The target is 7-carboxy-7-deazaguanine synthase from Methanosarcinaceae.

Target sequence: MIANVGGVVPLSTVDWHGRSSVVVFLNGCPFRCGYCHNYDLLTKSNPTDLELVKKRIKESKPYVSAVVFLGGEPLMQENAVEEIAAFAKENNLLVGIHTNGFYPEAAALLIEKKLADKFFIDIKAPLENEIYNKTAGIQNEKISERIQETIRIVDESSAELEIKTTVFPELVGTKEQIAEISKWINENIHQKEKLTCVLQQGKGGNSNDPVFQEMTFLSPEEMDILVEIVLENLKNTAVFTQTDEEGRVLKKK

Starting binder sequence: MKKEIEELLKLMNPKERKIAKKLVKRVEKWLKYYPYGYDAMEKLKKFLESMVFKDNVPDLDGLRF

Computed backbone of the complex, before any changes:
């Protein structure tokens, strides 16, 4: 079976915090975010026999407890994720899915088959179509609806959920926007004991958009101001920041 | 476990030891925040053993930490 594979990382300590994992990068994404750190994966083609991916997972098995899917958008290749995740479960490994949330049907299928233990879902902007489309770099009249549906499906399941919002002061980073996002999370995600919220310092990094390459990013102190708003609006939830200076830091009150 | 890890570090070359020390610090931080931290430390010990005994060692430049 052949899929478009961006690479396999034999050990990661940053893609599922608290667990060492093998990371499977899958190419392709429906979004064109200006700040995308994996821009070269969006259009890259690398046909790969999944038996090779399975072999590399098995080689790392002694050092890891999880397989994590990343890339562009892994759920564009749901059949590949399903096959690799089934192999991971047969080998007593947990499965983590990083997704932009655009594919609620794929998420539901993986949950129904008991092939996903944790979802890592971006909320890139307030969940309204106009601002979300601008942030995601596309035009889709159901973008917010699809992402909300994915989050609902995961919340109703036994899977753990991590929500990440990346802060860029010129795009998504005002106090009002962070308040809107955190209030939505508090009101719409009910299994708080399985929820983690992360406020990610934005970076201009691997962007081809000159605006994002020239963007400044918030200091840890400026991020802490926004975190206080999250903590005011989001209860009973583990809240972290992620910055280059400090790494991942627990901020709950 | 900490003593065993310290002995493994002594048996490594400088490049391996630098990577191993970063990994140890990362996993020790996890013990503060995550209930499954002891399992992560067991996995780390096995990885460090593989580096010392040169058995099933992945490309160290391809790691993420």
């Amino acid at each position: 079976m052949i899929a478009n594979v961006g690479g396999v990382v034999p050990l990661s300590t940053v893609d599922w915090h608290g667990r060492s994992s093998v990371v499977v990068f899958l190419n392709g994404c429906p979004f064109r975010c200006g700040y995308c750190h994996n821009y070269d994966l969006l259009t890259k083609s690398n046909p790969t026999d999944l038996e090779l991916v399975k072999k590399r997972i098995k080689e790392s098995k002694p050092y890891v407890s999880a397989v994590v899917f990343l890339g562009g958008e892994p759920l564009m290749q749901e059949n590949a994720v399903e096959e690799i995740a089934a192999f991971a479960k047969e080998n007593n490994l947990l499965v983590g899915i990083h997704t932009n949330g655009f594919y609620p049907e794929a998420a539901a299928l993986l949950i129904e088959k008991k092939l996903a233990d944790k979802f890592f879902i971006d909320i890139k902007a307030p969940l309204e179509n106009e601002i979300y489309n601008k942030t995601a770099g596309i035009q889709n009249e159901k973008i917010s609806e699809r992402i909300q549906e994915t989050i609902r499906i995961v919340d109703e399941s036994s899977a753990e959920l991590e929500i990440k919002t990346t802060v860029f002061p010129e795009l998504v980073g005002t106090k009002e926007q962070i308040a809107e996002i955190s209030k939505w999370i508090n009101e719409n995600i009910h299994q708080k004991e399985k929820l983690t919220c992360v406020l990610q310092q934005g970076k201009g990094g691997n962007s081809n958009d000159p605006v994002f390459q020239e963007m400044t990013f918030l200091s840890p102190e400026e991020m802490d101001i926004l975190v206080e708003i999250v903590l005011e609006n989001l209860k009973n939830t583990a809240v972290f920041t992620q910055t280059d200076e400090e790494g991942r830091v627990l901020k709950k009150k | 476990m900490k003593k065993e890890i310290e002995e493994l570090l002594k048996l490594m070359n400088p490049k391996e030891r630098k990577i191993a020390k970063k990994l140890v610090k990362r996993v020790e931080k996890w013990l503060k925040y995550y209930p499954y931290g002891y399992d992560a430390m067991e996995k780390l010990k096995k990885f460090l053993e593989s580096m010392v005994f040169k058995d099933n060692v992945p490309d160290l430049d391809g790691l993420r930490f």

Everything below, complexes and binding effects alike, comes from computation; it is plausible, but nothing has been measured.

## Round 1: R26S/F47M

The predicted effect of R26S/F47M on binding is detrimental, and the starting design remains the running best. R26, on the binder's second helix, hydrogen-bonds to the target's T13 and packs against it; S26 keeps both contacts. F47, on the third helix, sits against the target's L11 and Y63, while M47 reaches only Y63. Elsewhere, binder S50 gains a hydrogen bond to Y63, but K29 loses one to the backbone of R248. The loss of an aromatic ring at 47 may matter most, though the two mutations are not separated.

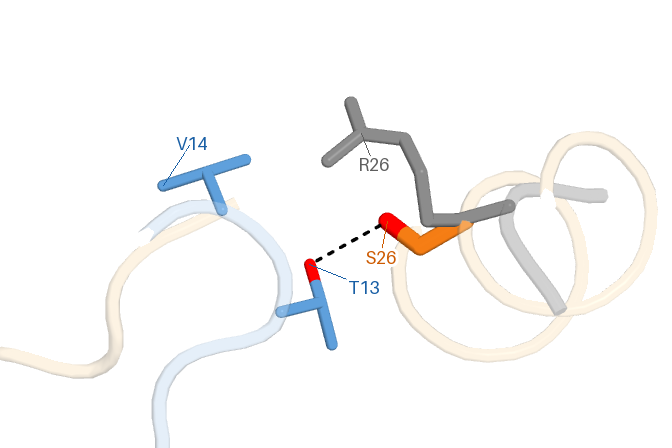
Close-up of R26S, with the old side chain in gray, the new one in orange and the target's T13 and V14 in blue. Here and below, any dashes link polar atoms that lie close in one sampled model; the text counts only contacts that most of the models share.

## Round 2: Y36M/A40N/P58H/L63N

Under Y36M/A40N/P58H/L63N, the interface with the target is predicted to become much weaker, so the running best is unchanged. Y36, on the third helix, packs on the target's G18 and R19, and P58, in a loop, packs on P10. A40 and L63 make only marginal contacts, with G18 and with P10 and L11 respectively. The model cannot place the variant reliably, so there are no new contacts to compare. Two of the four changes put polar groups where small or greasy ones were, which probably doesn't help, but the blame can't be divided.

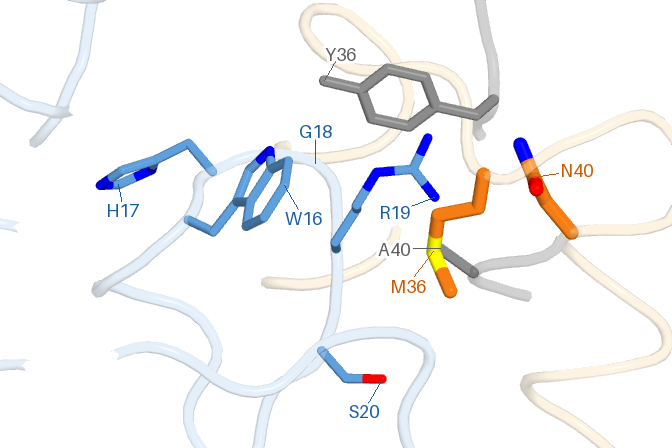
Close-up of Y36M and A40N, the variant laid onto the earlier design's pose, with the target's W16, H17, G18, R19 and S20.

## Round 3: G37A/N56L

Change: G37A/N56L. Predicted effect on the binder's hold on the target: tighter. This variant becomes the running best. G37, on the third helix, has no steady contact with the target, and A37 only grazes G18. N56, in a loop, uses its side chain to hydrogen-bond to Y63 and to the backbone of E59. L56 gives up both bonds, while the binder's own backbone at 56 still bonds to Y63. S50 also gains a hydrogen bond to Y63. A greasy side chain may simply suit the neighborhood of Y63's ring better, but A37 could share the credit.

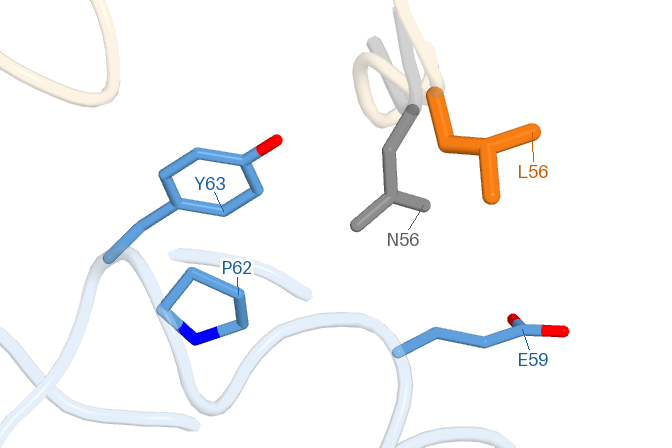
Close-up of N56L, with the target's E59, P62 and Y63.

## Round 4: R26S/K43R

The model suggests that R26S/K43R leaves affinity for the target about where it was, and the running best stays in place. S26 still packs on the target's T13 but loses the arginine's hydrogen bonds to that residue. On the third helix, K43 packs on Y63 and V64; R43 keeps those contacts, adds S65, and hydrogen-bonds to the backbone of K61 and V64. Binder W30 also picks up S20, and L63 picks up P10. Losses at 26 may be offset by gains at 43, since arginine is larger and can form more hydrogen bonds than lysine.

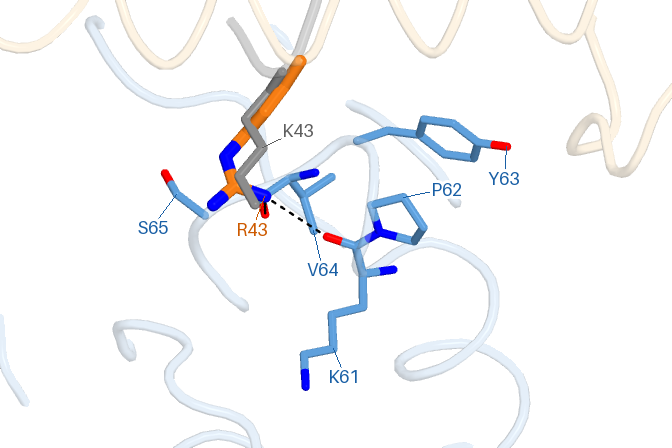
Close-up of K43R, with the target's K61, P62, Y63, V64 and S65.

## Round 5: R26Y/Y36S

The predicted effect of R26Y/Y36S on binding is detrimental, and the variant is not carried forward. Y26 packs on the target's T13 and V14, but the hydrogen bonds R26 made to T13 are gone. At 36, tyrosine packs on G18 and R19; serine keeps only R19 and adds a hydrogen bond to the backbone of G18. Binder P58 also loses its packing on P10 and Y63. Serine is much smaller than tyrosine, so lost contact area at 36 is a likely contributor, though not an isolated one.

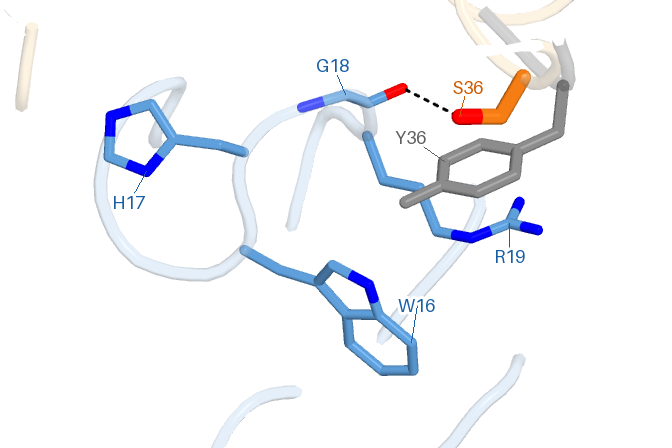
Close-up of Y36S, with the target's W16, H17, G18 and R19.

## Round 6: R26Q/Y34N/Y36F/R64M

Under R26Q/Y34N/Y36F/R64M, the interface with the target is expected to become far weaker, and the running best holds. All four positions are in use beforehand. R26 bonds to T13, Y34 packs on H17 and G18, and Y36 packs on G18 and R19. R64, in the C-terminal loop, packs on V9, S12, V14 and F25 and forms a salt bridge with the target's D15, while its backbone pairs with L11 and T13. The variant has no dependable predicted placement. Methionine carries no charge, so it cannot replace the salt bridge; that is a plausible part of the loss, alongside three other changes.

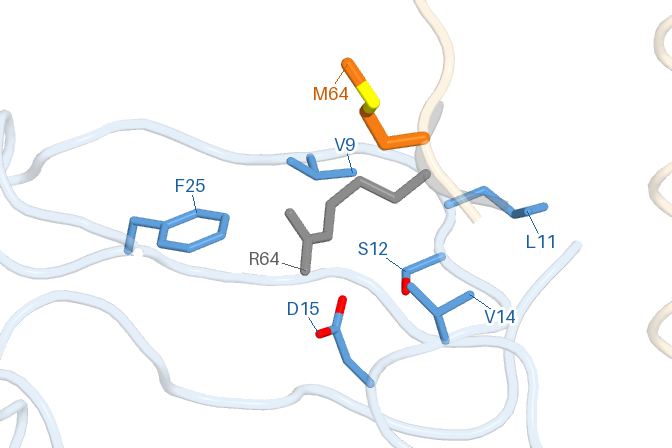
Close-up of R64M, the variant laid onto the earlier design's pose, with the target's V9, L11, S12, V14, D15 and F25.

## Round 7: Y36E/K43R

Change: Y36E/K43R. Predicted effect on the binder's hold on the target: neither clearly tighter nor clearly looser. The running best stays. E36 packs on the target's G18 and R19, just as Y36 does. R43 again adds S65 and hydrogen bonds to the backbone of K61 and V64, while binder R26 loses a hydrogen bond to T13. Glutamate's negative charge is at least compatible with a neighboring arginine, R19, although no salt bridge appears between them.

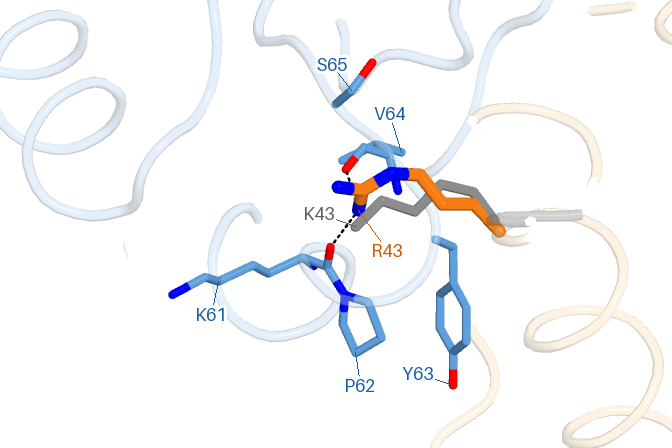
Close-up of K43R, with the target's K61, P62, Y63, V64 and S65.

## Round 8: Y33W/F47V

The model suggests that Y33W/F47V leaves affinity for the target much lower than before, so the variant is dropped. Y33, on the second helix, packs on the target's F240 and L250; W33 keeps both and adds R248 and V249. F47 packs on L11 and Y63, but V47 retains only Y63. The larger ring at 33 gains contacts, so the listed contacts there don't account for the drop. The smaller side chain at 47 may explain some of it, as L11 is lost here just as it was with M47.

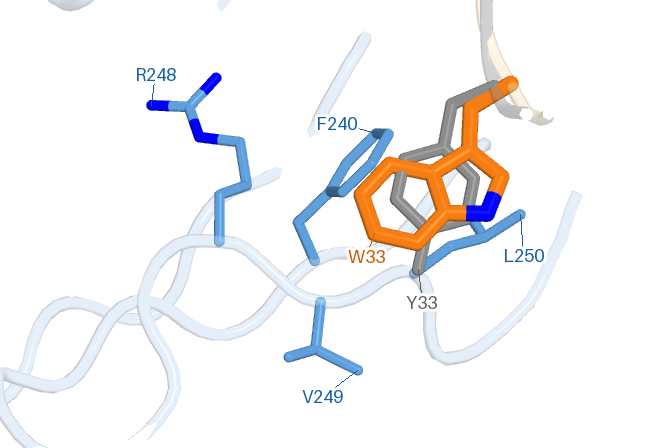
Close-up of Y33W, with the target's F240, R248, V249 and L250.

## Round 9: Y34F/F47R

The predicted effect of Y34F/F47R on binding is strongly detrimental, and the running best is kept. Y34, in the loop between the second and third helices, packs on the target's H17 and G18, while F47 packs on L11 and Y63. The variant's position on the target is too uncertain to yield contacts. Y34F removes only a hydroxyl, whereas F47R puts a positive charge where an aromatic ring met greasy surface. The second looks the likelier problem, but the pair was only tried together.

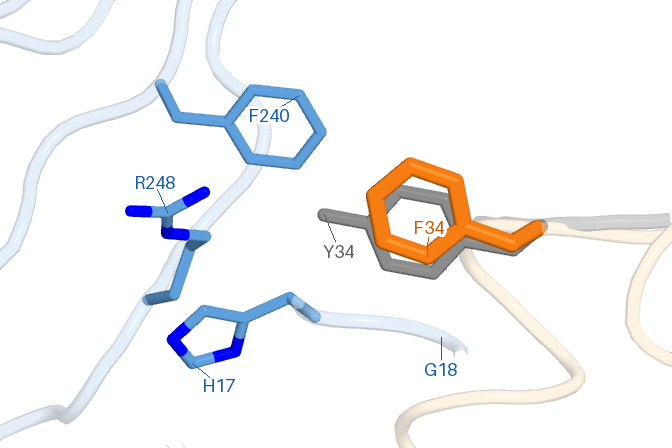
Close-up of Y34F, the variant laid onto the earlier design's pose, with the target's H17, G18, F240 and R248.

## Round 10: R26S/W30Q/K43R/S50A

Under R26S/W30Q/K43R/S50A, the interface with the target is predicted to become stronger, and this is the new running best. S26 keeps one hydrogen bond to T13. W30, on the second helix, packs on T13, H17, G18 and R19; Q30 holds on to H17 and G18 and hydrogen-bonds to the backbone of T13 and G18. R43 adds S65 and bonds to the backbone of V64. A50 still packs on Y63 but loses serine's hydrogen bond to it. Binder L23, V27 and Y33 gain packing, on L11, T13 and V249, while K29 loses two backbone hydrogen bonds and P58 its packing on P10.

R26S/K43R alone, tried on the same parent, was about neutral, so the gain seems to depend on W30Q, S50A or both. Glutamine's polar side chain, able to bond with exposed backbone, is one plausible reason.

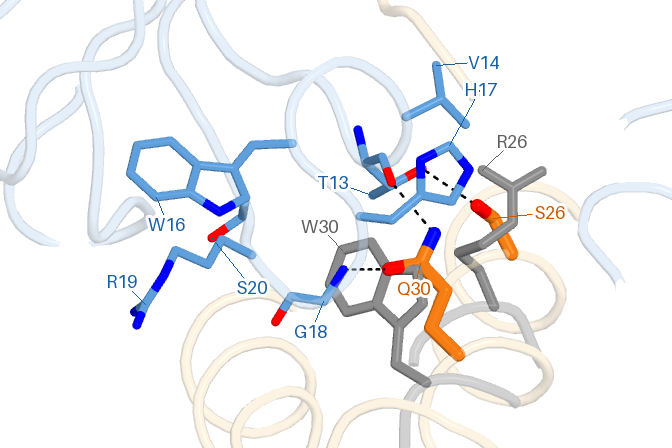
Close-up of W30Q and R26S, with the target's T13, V14, W16, H17, G18, R19 and S20.

## Round 11: L23K/Q30A/Y34S/F65L

Change: L23K/Q30A/Y34S/F65L. Predicted effect on the binder's hold on the target: much looser. The running best is unchanged. L23 packs on the target's L11, and Q30 makes its two backbone hydrogen bonds. Y34 packs on H17, G18 and F240 and now also hydrogen-bonds to R248, while F65 only brushes T13 and V14. No trustworthy arrangement emerges for the variant. Alanine cannot make glutamine's side-chain bonds, and serine lacks tyrosine's ring, so losses at 30 and 34 are both credible.

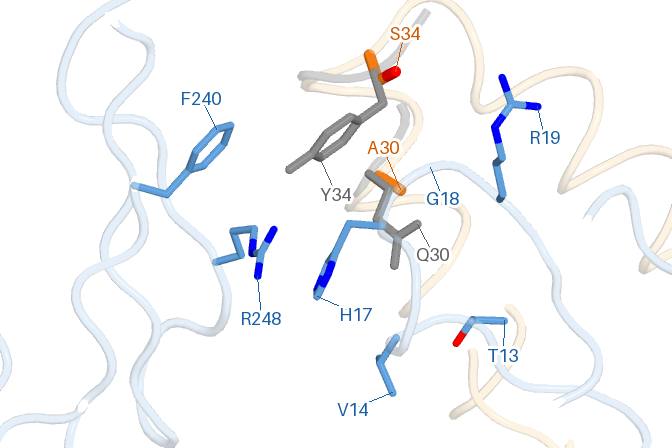
Close-up of Y34S and Q30A, the variant laid onto the earlier design's pose, with the target's T13, V14, H17, G18, R19, F240 and R248.

## Round 12: A37D/F65Y

The model suggests that A37D/F65Y leaves affinity for the target far lower than before, and the running best remains. A37 packs on the target's G18; F65, the last residue, has only faint contact with T13 and V14. The variant's pose is too poorly defined to interpret. Aspartate is bigger than alanine and charged, which may be hard to fit so close to G18, though F65Y can't be excluded as a cause.

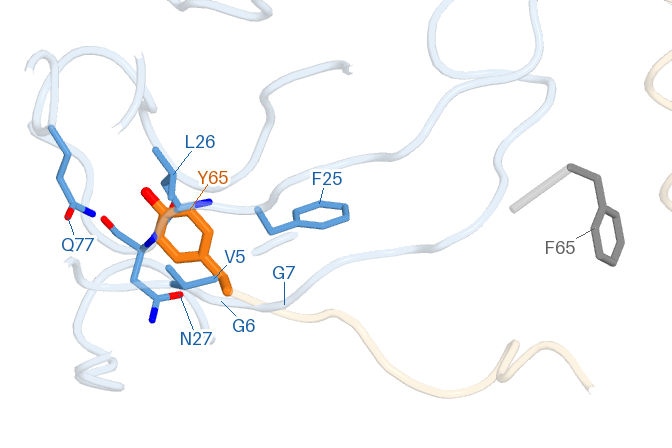
Close-up of F65Y, the variant laid onto the earlier design's pose, with the target's V5, G6, G7, F25, L26, N27 and Q77.

## Round 13: S26E/Q30S/Y34M/A40G

The predicted effect of S26E/Q30S/Y34M/A40G on binding is severely detrimental, so nothing is carried forward. Before the change, S26 bonds to the target's T13, Q30 bonds to the backbone of T13 and G18, Y34 contacts H17, G18, F240 and R248, and A40 packs on R19. Afterward the model gives no clear docking. Methionine has neither tyrosine's ring nor its hydroxyl, so the Y34 contacts are a likely casualty, but the four changes can't be ranked.

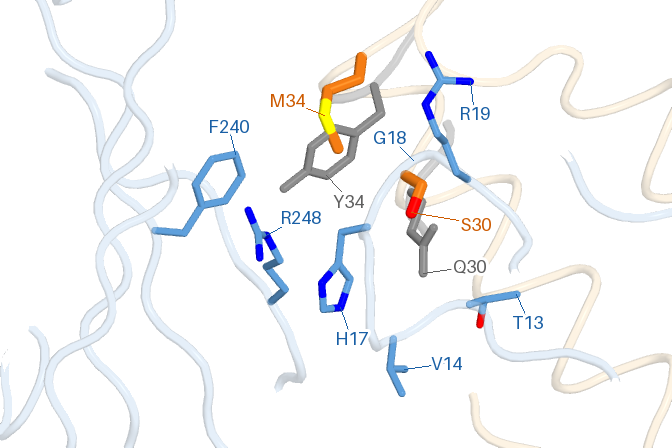
Close-up of Y34M and Q30S, with the target's T13, V14, H17, G18, R19, F240 and R248.

## Round 14: Y36E/G62K

Under Y36E/G62K, the interface with the target is predicted to become stronger, and the variant becomes the running best. Y36 packs on G18 and R19 and hydrogen-bonds to the backbone of H17; E36 keeps only the packing on G18. K62, in the C-terminal loop, lightly touches V8, V9 and P10, where G62 grazed V9 alone. Nearby, binder L63 gains packing on L11, while Q30 and A37 lose theirs on G18. These contacts don't clearly explain the gain, and neither mutation has been tested alone.

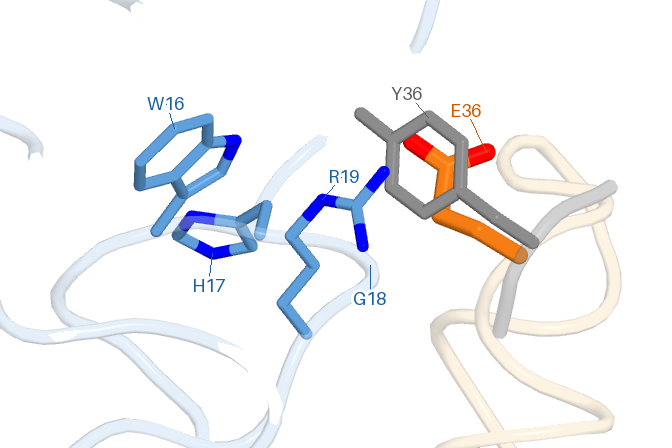
Close-up of Y36E, with the target's W16, H17, G18 and R19.

## Round 15: L23I/A37T

Change: L23I/A37T. Predicted effect on the binder's hold on the target: much looser. The variant is not kept. I23 actually packs on the target's L11, which L23 barely reaches. At 37, however, alanine's backbone hydrogen bond with the backbone of G18 disappears, and T37 only skims that residue. Threonine's extra bulk may prevent the close approach that alanine allows.

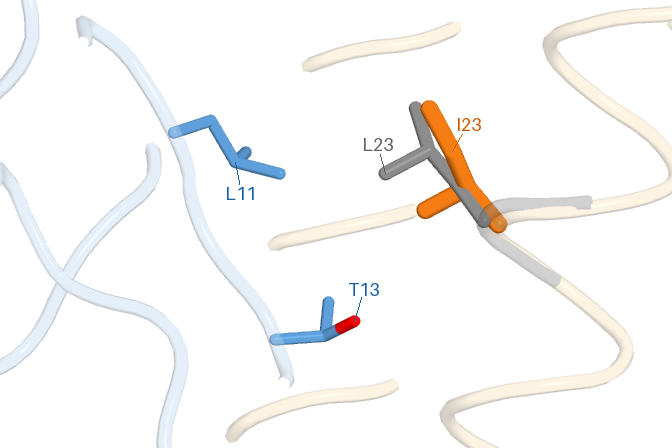
Close-up of L23I, with the target's L11 and T13.

The overall best is therefore the design from round 14, predicted to bind far better than the start. It carries R26S, W30Q, Y36E, G37A, K43R, S50A, N56L and G62K.

Final binder sequence: MKKEIEELLKLMNPKERKIAKKLVKSVEKQLKYYPEAYDAMERLKKFLEAMVFKDLVPDLDKLRF

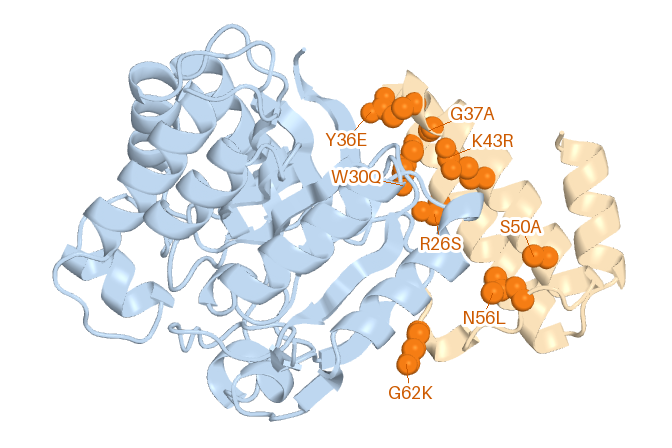
The whole final complex, with the target in pale blue, the binder in pale orange and the side chains that differ from the start as orange spheres.

## What this target wants from a binder

The predictions favor an aromatic residue at 47, against the target's L11 and Y63: methionine, valine and arginine all appeared in losing combinations. They also favor tyrosine at 34, where it meets H17, G18, F240 and R248. Asparagine, phenylalanine, serine and methionine all fared badly there, though always with other mutations. Tyrosine at 33 suits the greasy patch of F240, V249 and L250, and tryptophan brought no visible benefit. At 64, arginine is worth keeping for its salt bridge with D15.

Around T13 and G18, polar side chains that reach the backbone look useful. Glutamine at 30 belongs to a winning set, while alanine and serine there appear only in losing ones. Serine is sufficient at 26. Position 37 wants something small: alanine was in a winning pair, aspartate and threonine in losing ones. Glutamate is acceptable at 36, neutral in one pairing and part of a gain in another.

Near Y63 and V64, arginine at 43 is safe and adds contacts, while leucine at 56 and alanine at 50 came in with gains. Overall, the predictions advise against shrinking or charging the aromatic anchors, and against bulk at 37. Since every round combined mutations, these remain leanings, and single changes would be the way to test them.